Biochemist: An arginine in a loop of the target, a NodB homology domain-containing protein from Gammaproteobacteria, meets both backbone and side chains of our 75-residue minibinder.

The target is MSIIKSPIVYLSGKNKLHPIDMFDTFDWIMDVSEKHNLKSAFYFICGHTDPVYDADYKPEDIAIRKLLWQIHARGDEIGLHPSYNTYLQPQLIAQEFNRLRNLCDEEGIQQAEWGGRMHYLRWQQPITLQAWNDAKLSYDSTLGYADRAGFRCGTCYEYPAFNPITKRILDIRIRPLIVMECSVISIANMGLKIGTESTDKILQLKENCRSVGGCFTLLWHNSEFESVAKKAMYQTILKY

The starting binder is MKVKDISKVKELDAIAKDENGNPLIVLKDEDGEVLFEADAEVYGASDDEDDNEDLLEYFIENFIKKHFFSPLGEI

How is that arginine held?

Structural biologist: The target's Arg152 forms salt bridges with the binder's Asp39 and Glu41, and a backbone hydrogen bond with Asp39. All structures and binding changes here are computed, not measured.

Biochemist: What does F69D do, in a binder loop?

Structural biologist: Predicted affinity falls. Phe69 only grazes the target's Tyr157, and aspartate makes no lasting contact. So small a loss explains little.

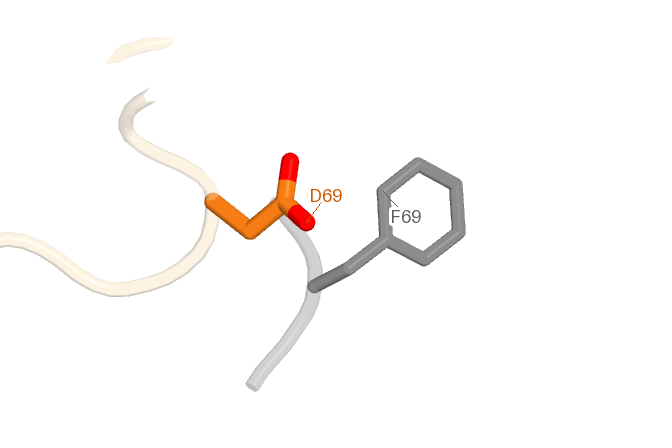
F69D, with no target residue near enough to draw; close-ups show old side chains in gray, new ones in orange and target residues in blue. Here and below, any dashes link polar atoms that lie close in one sampled model; the text goes by what most predictions agree on, which may be fewer bonds.

Biochemist: And M1I with D39Q?

Structural biologist: Predicted binding is much weaker, and the binder cannot be placed reliably. Met1 lies against the target's Asn208, while Asp39, on the third strand, holds Arg152. Glutamine lacks the charge for that salt bridge, a plausible cause, though the swaps are not separated.

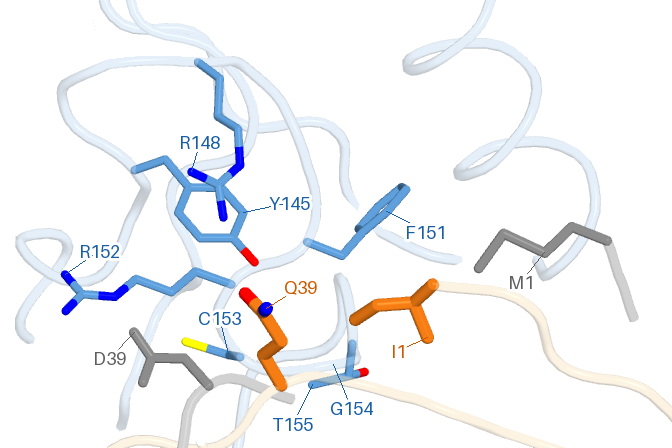
M1I and D39Q overlaid on the earlier pose, near target residues including Arg152 and Cys153.

Biochemist: What about Y43M and L55M?

Structural biologist: The calculation strongly disfavors them. The loop residue Tyr43 rests against the target's Cys153 and Tyr159, hydrogen-bonding to the former's backbone and to the latter. Methionine has neither ring nor hydroxyl, and merely brushes the target's Gln125. In the binder's helix, Met55 keeps little of leucine's contact with the target's Phe162. The pose shifts, bringing binder Val42 against target Leu143.

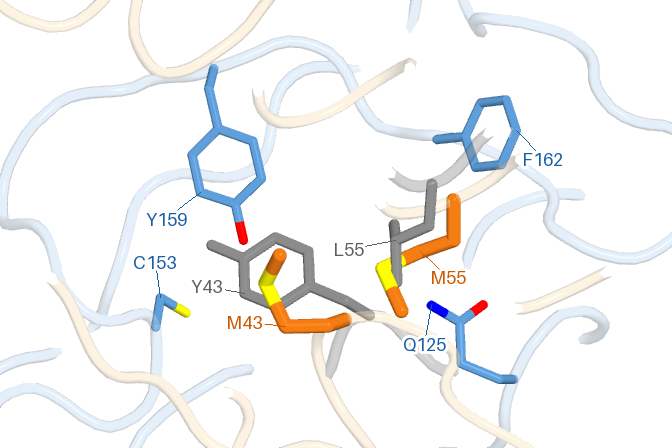
Y43M and L55M with the target's Gln125, Cys153, Tyr159 and Phe162.

Biochemist: How do E37L and V42T fare?

Structural biologist: Predicted affinity is lower. Strand position 37 skims the target's Gly154 either way. Thr42 keeps the loop's backbone hydrogen bond to Gln125, but trades valine's packing against Arg152 and Cys153 for a hydrogen bond to Arg152. The binder's Met1, Ala38 and Asp39 also lose packing, while its Pro71 reaches the target's Val212. A nonpolar side chain may suit position 42 better.

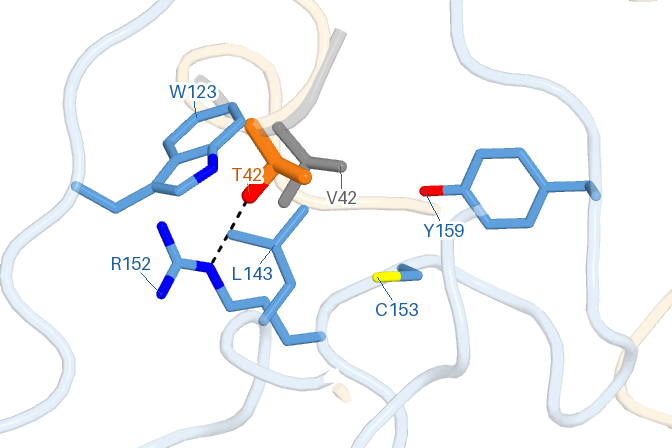
V42T among the target's Trp123, Leu143, Arg152, Cys153 and Tyr159.

Biochemist: Suppose we take V3H with F36M.

Structural biologist: Predicted affinity is about the same. His3, in a loop, meets the target's Val212 as valine does, and Met36 covers Gly154 from the strand as phenylalanine does. Neither contact seems to demand one particular shape. We keep the starting sequence as the working design.

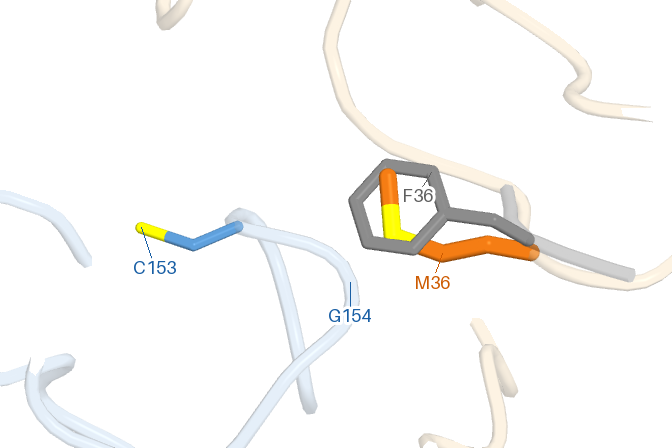
F36M beside the target's Cys153 and Gly154.

Biochemist: And N62M, in the helix?

Structural biologist: Predicted binding hardly changes. Methionine keeps asparagine's contact with the target's Pro160 and extends to its Ile169. The extra hydrophobic contact brings no evident benefit, and the swap is not kept.

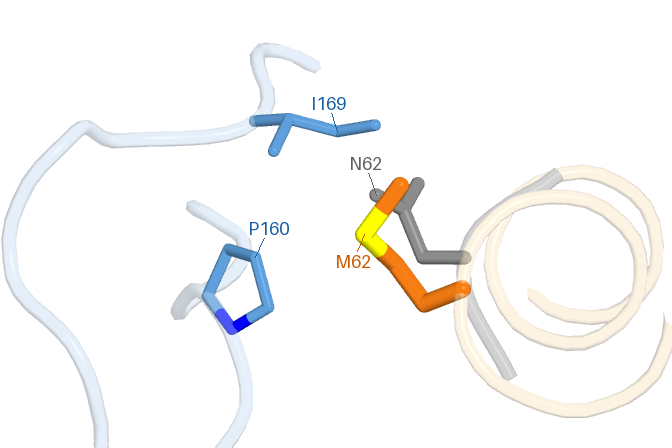
N62M with the target's Pro160 and Ile169.

Biochemist: What comes of E37D with G44S?

Structural biologist: Predicted affinity falls sharply, leaving no trustworthy pose. Glu37 is only marginally in contact with Gly154, as is the loop residue Gly44 with the target's Gln125 and Pro164, so the contacts don't explain it.

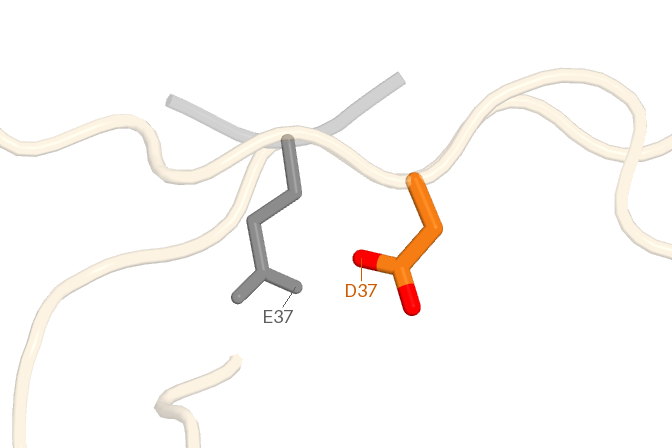
E37D, with no target residue within drawing range.

Biochemist: And G44S paired with N22D?

Structural biologist: Again predicted binding is far weaker and the placement uncertain. Asn22, in a loop, just grazes the target's Arg148. The shared G44S is the suspect, although it never appears alone. Glycine allows backbone angles that serine resists, and the loop carrying Val42 and Tyr43 may need them.

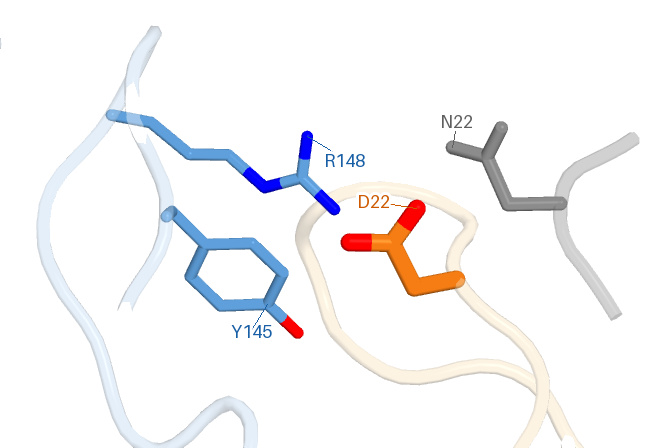
N22D overlaid on the earlier pose, near the target's Tyr145 and Arg148.

Biochemist: What happens with V42W?

Structural biologist: It is predicted to weaken binding greatly. Tryptophan reaches the target's Trp123 and Leu143 and still touches Arg152, but the Cys153 contact and the backbone hydrogen bond to Gln125 disappear, as does Glu41's salt bridge. Taken with threonine, this suggests a spot for something both compact and nonpolar.

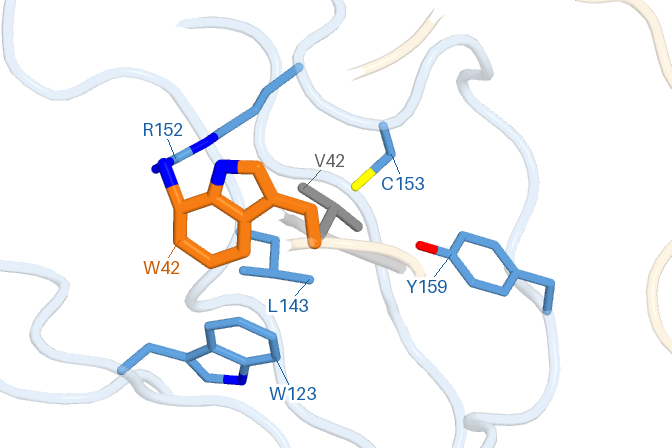
V42W among the target's Trp123, Leu143, Arg152, Cys153 and Tyr159.

Biochemist: How about F36M with Y58Q?

Structural biologist: Predicted affinity is far lower, with no dependable pose. From the helix, Tyr58 hydrogen-bonds to the backbone of the target's Pro160 and lies against Phe162 and Ile169. Glutamine can hydrogen-bond but has no broad aromatic face. Since F36M is tolerated alongside V3H, I suspect the loss of the tyrosine.

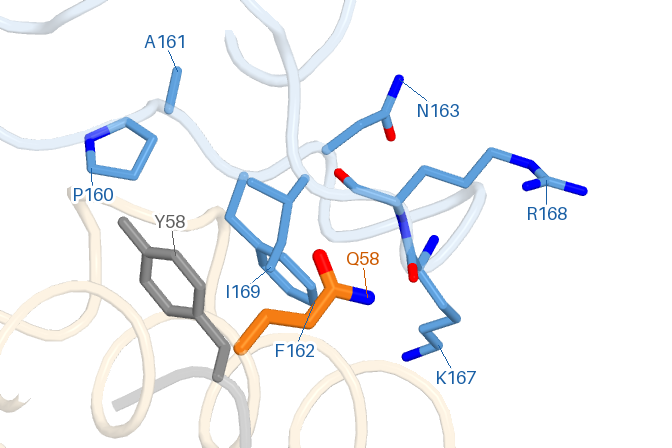
Y58Q overlaid on the earlier pose, near target residues including Pro160, Phe162 and Ile169.

Biochemist: And A38Q with F63M?

Structural biologist: The pair is heavily disfavored by the calculation. Ala38 fits against Cys153, whereas glutamine hydrogen-bonds to the Arg152 backbone. Next door, Asp39 loses its own backbone bond and packing with that arginine, perhaps because the strand is crowded. Met63, in a loop, keeps phenylalanine's contact with Tyr159 but not with the target's Thr155, and Met1 leaves Asn208. Either swap could be responsible.

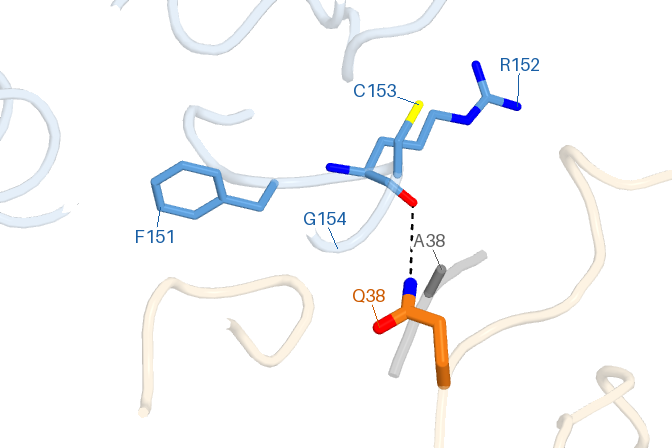
A38Q beside the target's Phe151, Arg152, Cys153 and Gly154.

Biochemist: What do E37V and H67T do?

Structural biologist: Predicted affinity rises, and both enter the working design. Val37 lightly touches the target's Phe151 as well as Gly154, Thr67 gives up histidine's faint loop contact with Tyr157, and Val42 gains packing against Trp123. Valine suits strands and might steady this one, but neither swap can be credited alone.

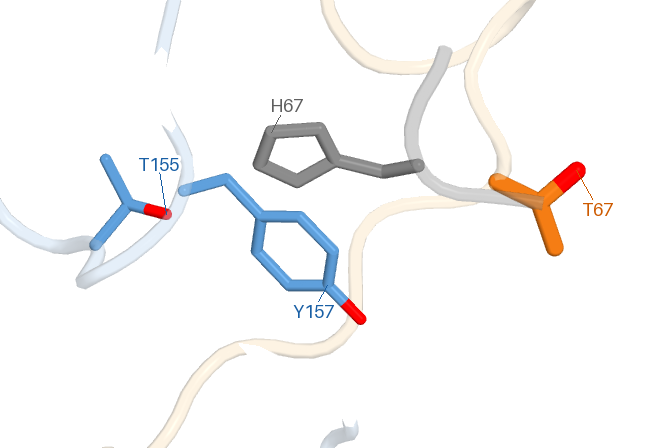
H67T near the target's Thr155 and Tyr157.

Biochemist: From there, L55F with E74I?

Structural biologist: Predicted binding is weaker. In the working design, the loop residue Glu74 lies against the target's Phe151 and Leu205 and forms a salt bridge with its Lys201. Isoleucine keeps none of that. Phe55 adds Pro164 to leucine's Phe162 contact, but the pose shifts. The binder's Phe59 reaches Phe162, and Tyr58 moves its hydrogen bond from Pro160 to the backbone of the target's Lys167. Binder Asp54 loses Lys167, and Val42 loses Trp123. The new contacts apparently don't make up for the old.

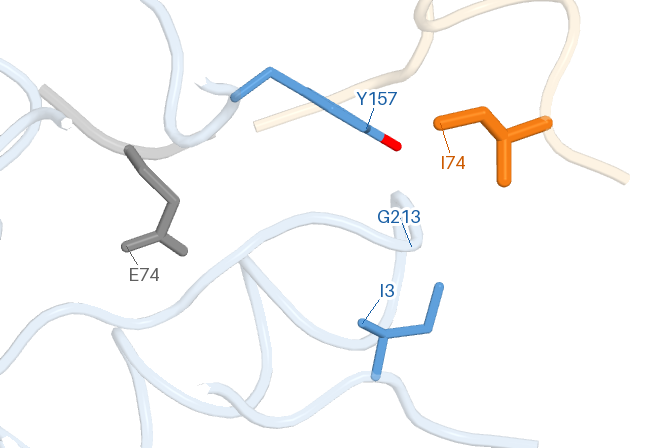
E74I with the old binder overlaid on the new pose, near the target's Ile3, Tyr157 and Gly213.

Biochemist: What about F36K and Y58G?

Structural biologist: Predicted affinity falls steeply, and no pose can be trusted. Lysine brings a charge where Phe36 covers Gly154, while glycine removes Tyr58's ring and hydroxyl and tends to loosen a helix. This fits a need for Tyr58 without isolating it.

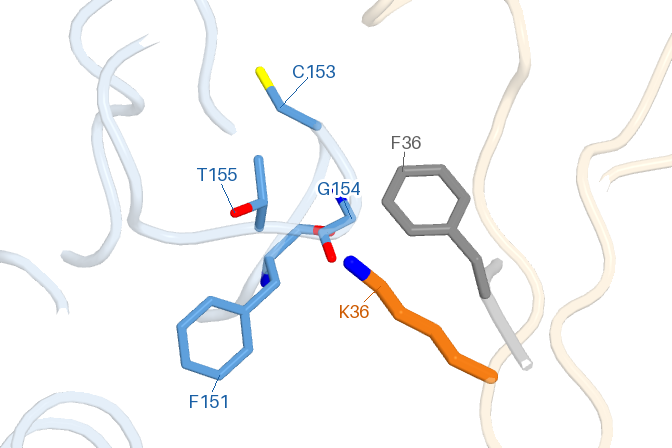
F36K overlaid on the earlier pose, near the target's Phe151, Cys153, Gly154 and Thr155.

Biochemist: And D18A with V37G?

Structural biologist: They are predicted to weaken binding. Alanine cannot make the salt bridge from the loop residue Asp18 to Arg148. Gly37 loses the light touch on Phe151 and may leave the strand floppier. The pose shifts, bringing binder Leu72 to target Tyr145 but separating Val42 from Trp123 and binder Phe68 from Tyr157.

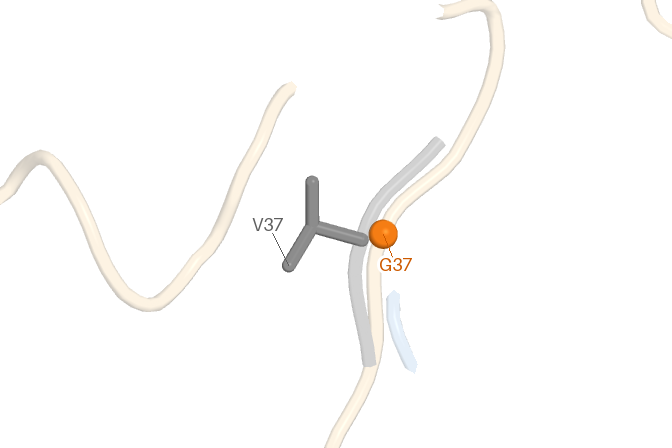
V37G, with no target residue near enough to show.

Biochemist: How does M1T fare?

Structural biologist: Predicted affinity is essentially unchanged. Threonine lets go of Asn208, and Phe68 loses Tyr157, so these contacts seem dispensable. That also makes D39Q the likelier cause in the design with M1I. Met1 stays.

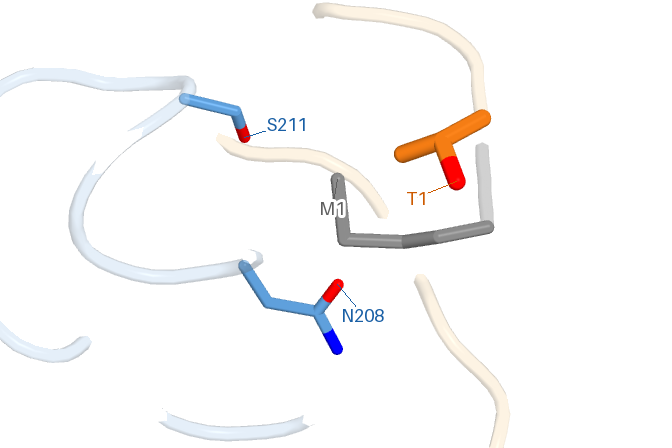
M1T near the target's Asn208 and Ser211.

Biochemist: And K65G, in the loop after the helix?

Structural biologist: Predicted binding is stronger, so it joins the working design. Lys65 has no stable target contact, and glycine only brushes Tyr157. Its neighbor Lys66, however, gains a backbone hydrogen bond to Thr155 and settles against Tyr157 as Phe68 leaves it. Met1 also reaches Val212. Glycine probably lets the loop bend into a closer fit.

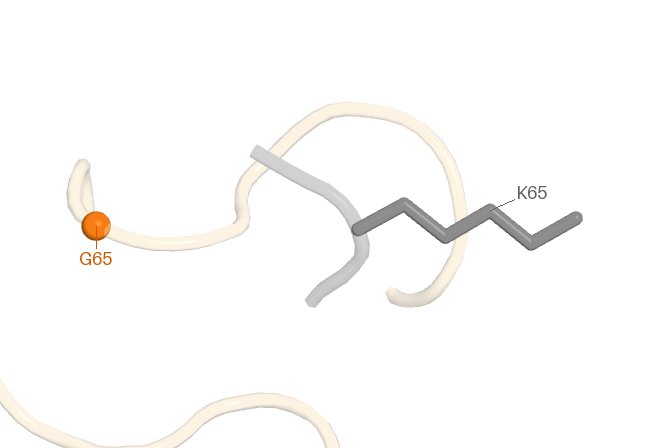
K65G with the old binder overlaid on the new pose and no target residue close enough to draw.

Biochemist: What does V3I do?

Structural biologist: Predicted affinity stays about level. Isoleucine meets Val212 just as valine and histidine do, so this position looks permissive. We retain valine.

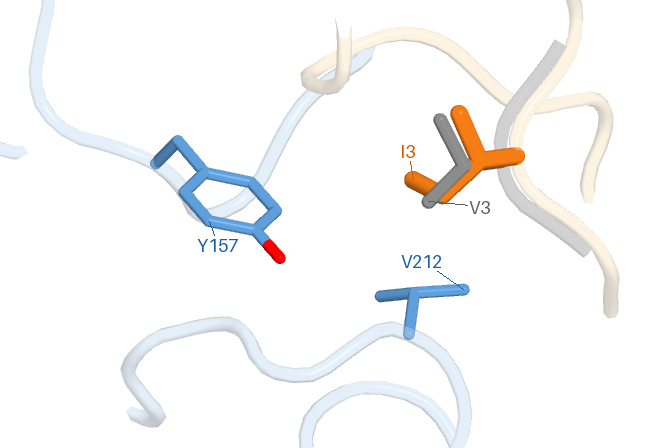
V3I with the target's Tyr157 and Val212.

Biochemist: Which design is best overall?

Structural biologist: The one carrying E37V, K65G and H67T. Its predicted affinity is far higher than the start's, and its modelled interface is confident.

Its sequence is MKVKDISKVKELDAIAKDENGNPLIVLKDEDGEVLFVADAEVYGASDDEDDNEDLLEYFIENFIGKTFFSPLGEI

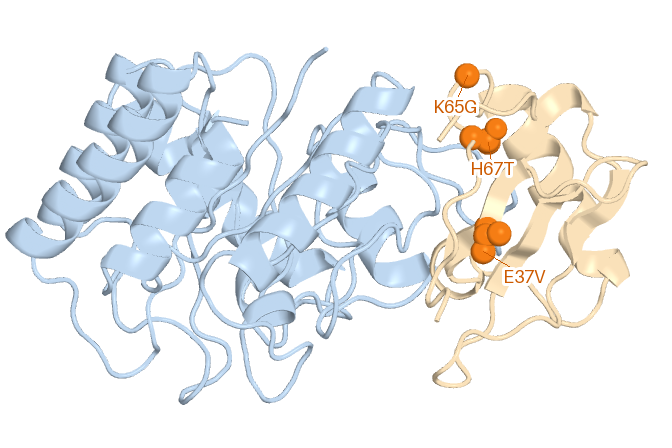
The final complex, with the target pale blue, the binder pale orange and side chains that differ from the start as orange spheres.

Biochemist: So what does this target want from a binder?

Structural biologist: The predictions favor acidic side chains at binder positions 39 and 41 for the target's Arg152, and at 18 for Arg148. They favor compact nonpolar residues at 38 and 42 against Cys153, and tyrosines at 43 and 58, combining packing with hydrogen bonds around the target's Tyr159 and Pro160. Leu55 and Phe63 add hydrophobic cover on the target's Phe162 and Tyr159. Much of this is inferred from paired swaps.

Away from those anchors, the calculation favors Val37 with Thr67, and Gly65, which seems to help the binder's Lys66 reach the target's Thr155 and Tyr157. Positions 1, 3 and 62 tolerate the alternatives that leave the anchors intact. It argues against bulk at 42, aspartate at 69, losing either tyrosine and, probably, removing the charge at 39 or the glycine at 44.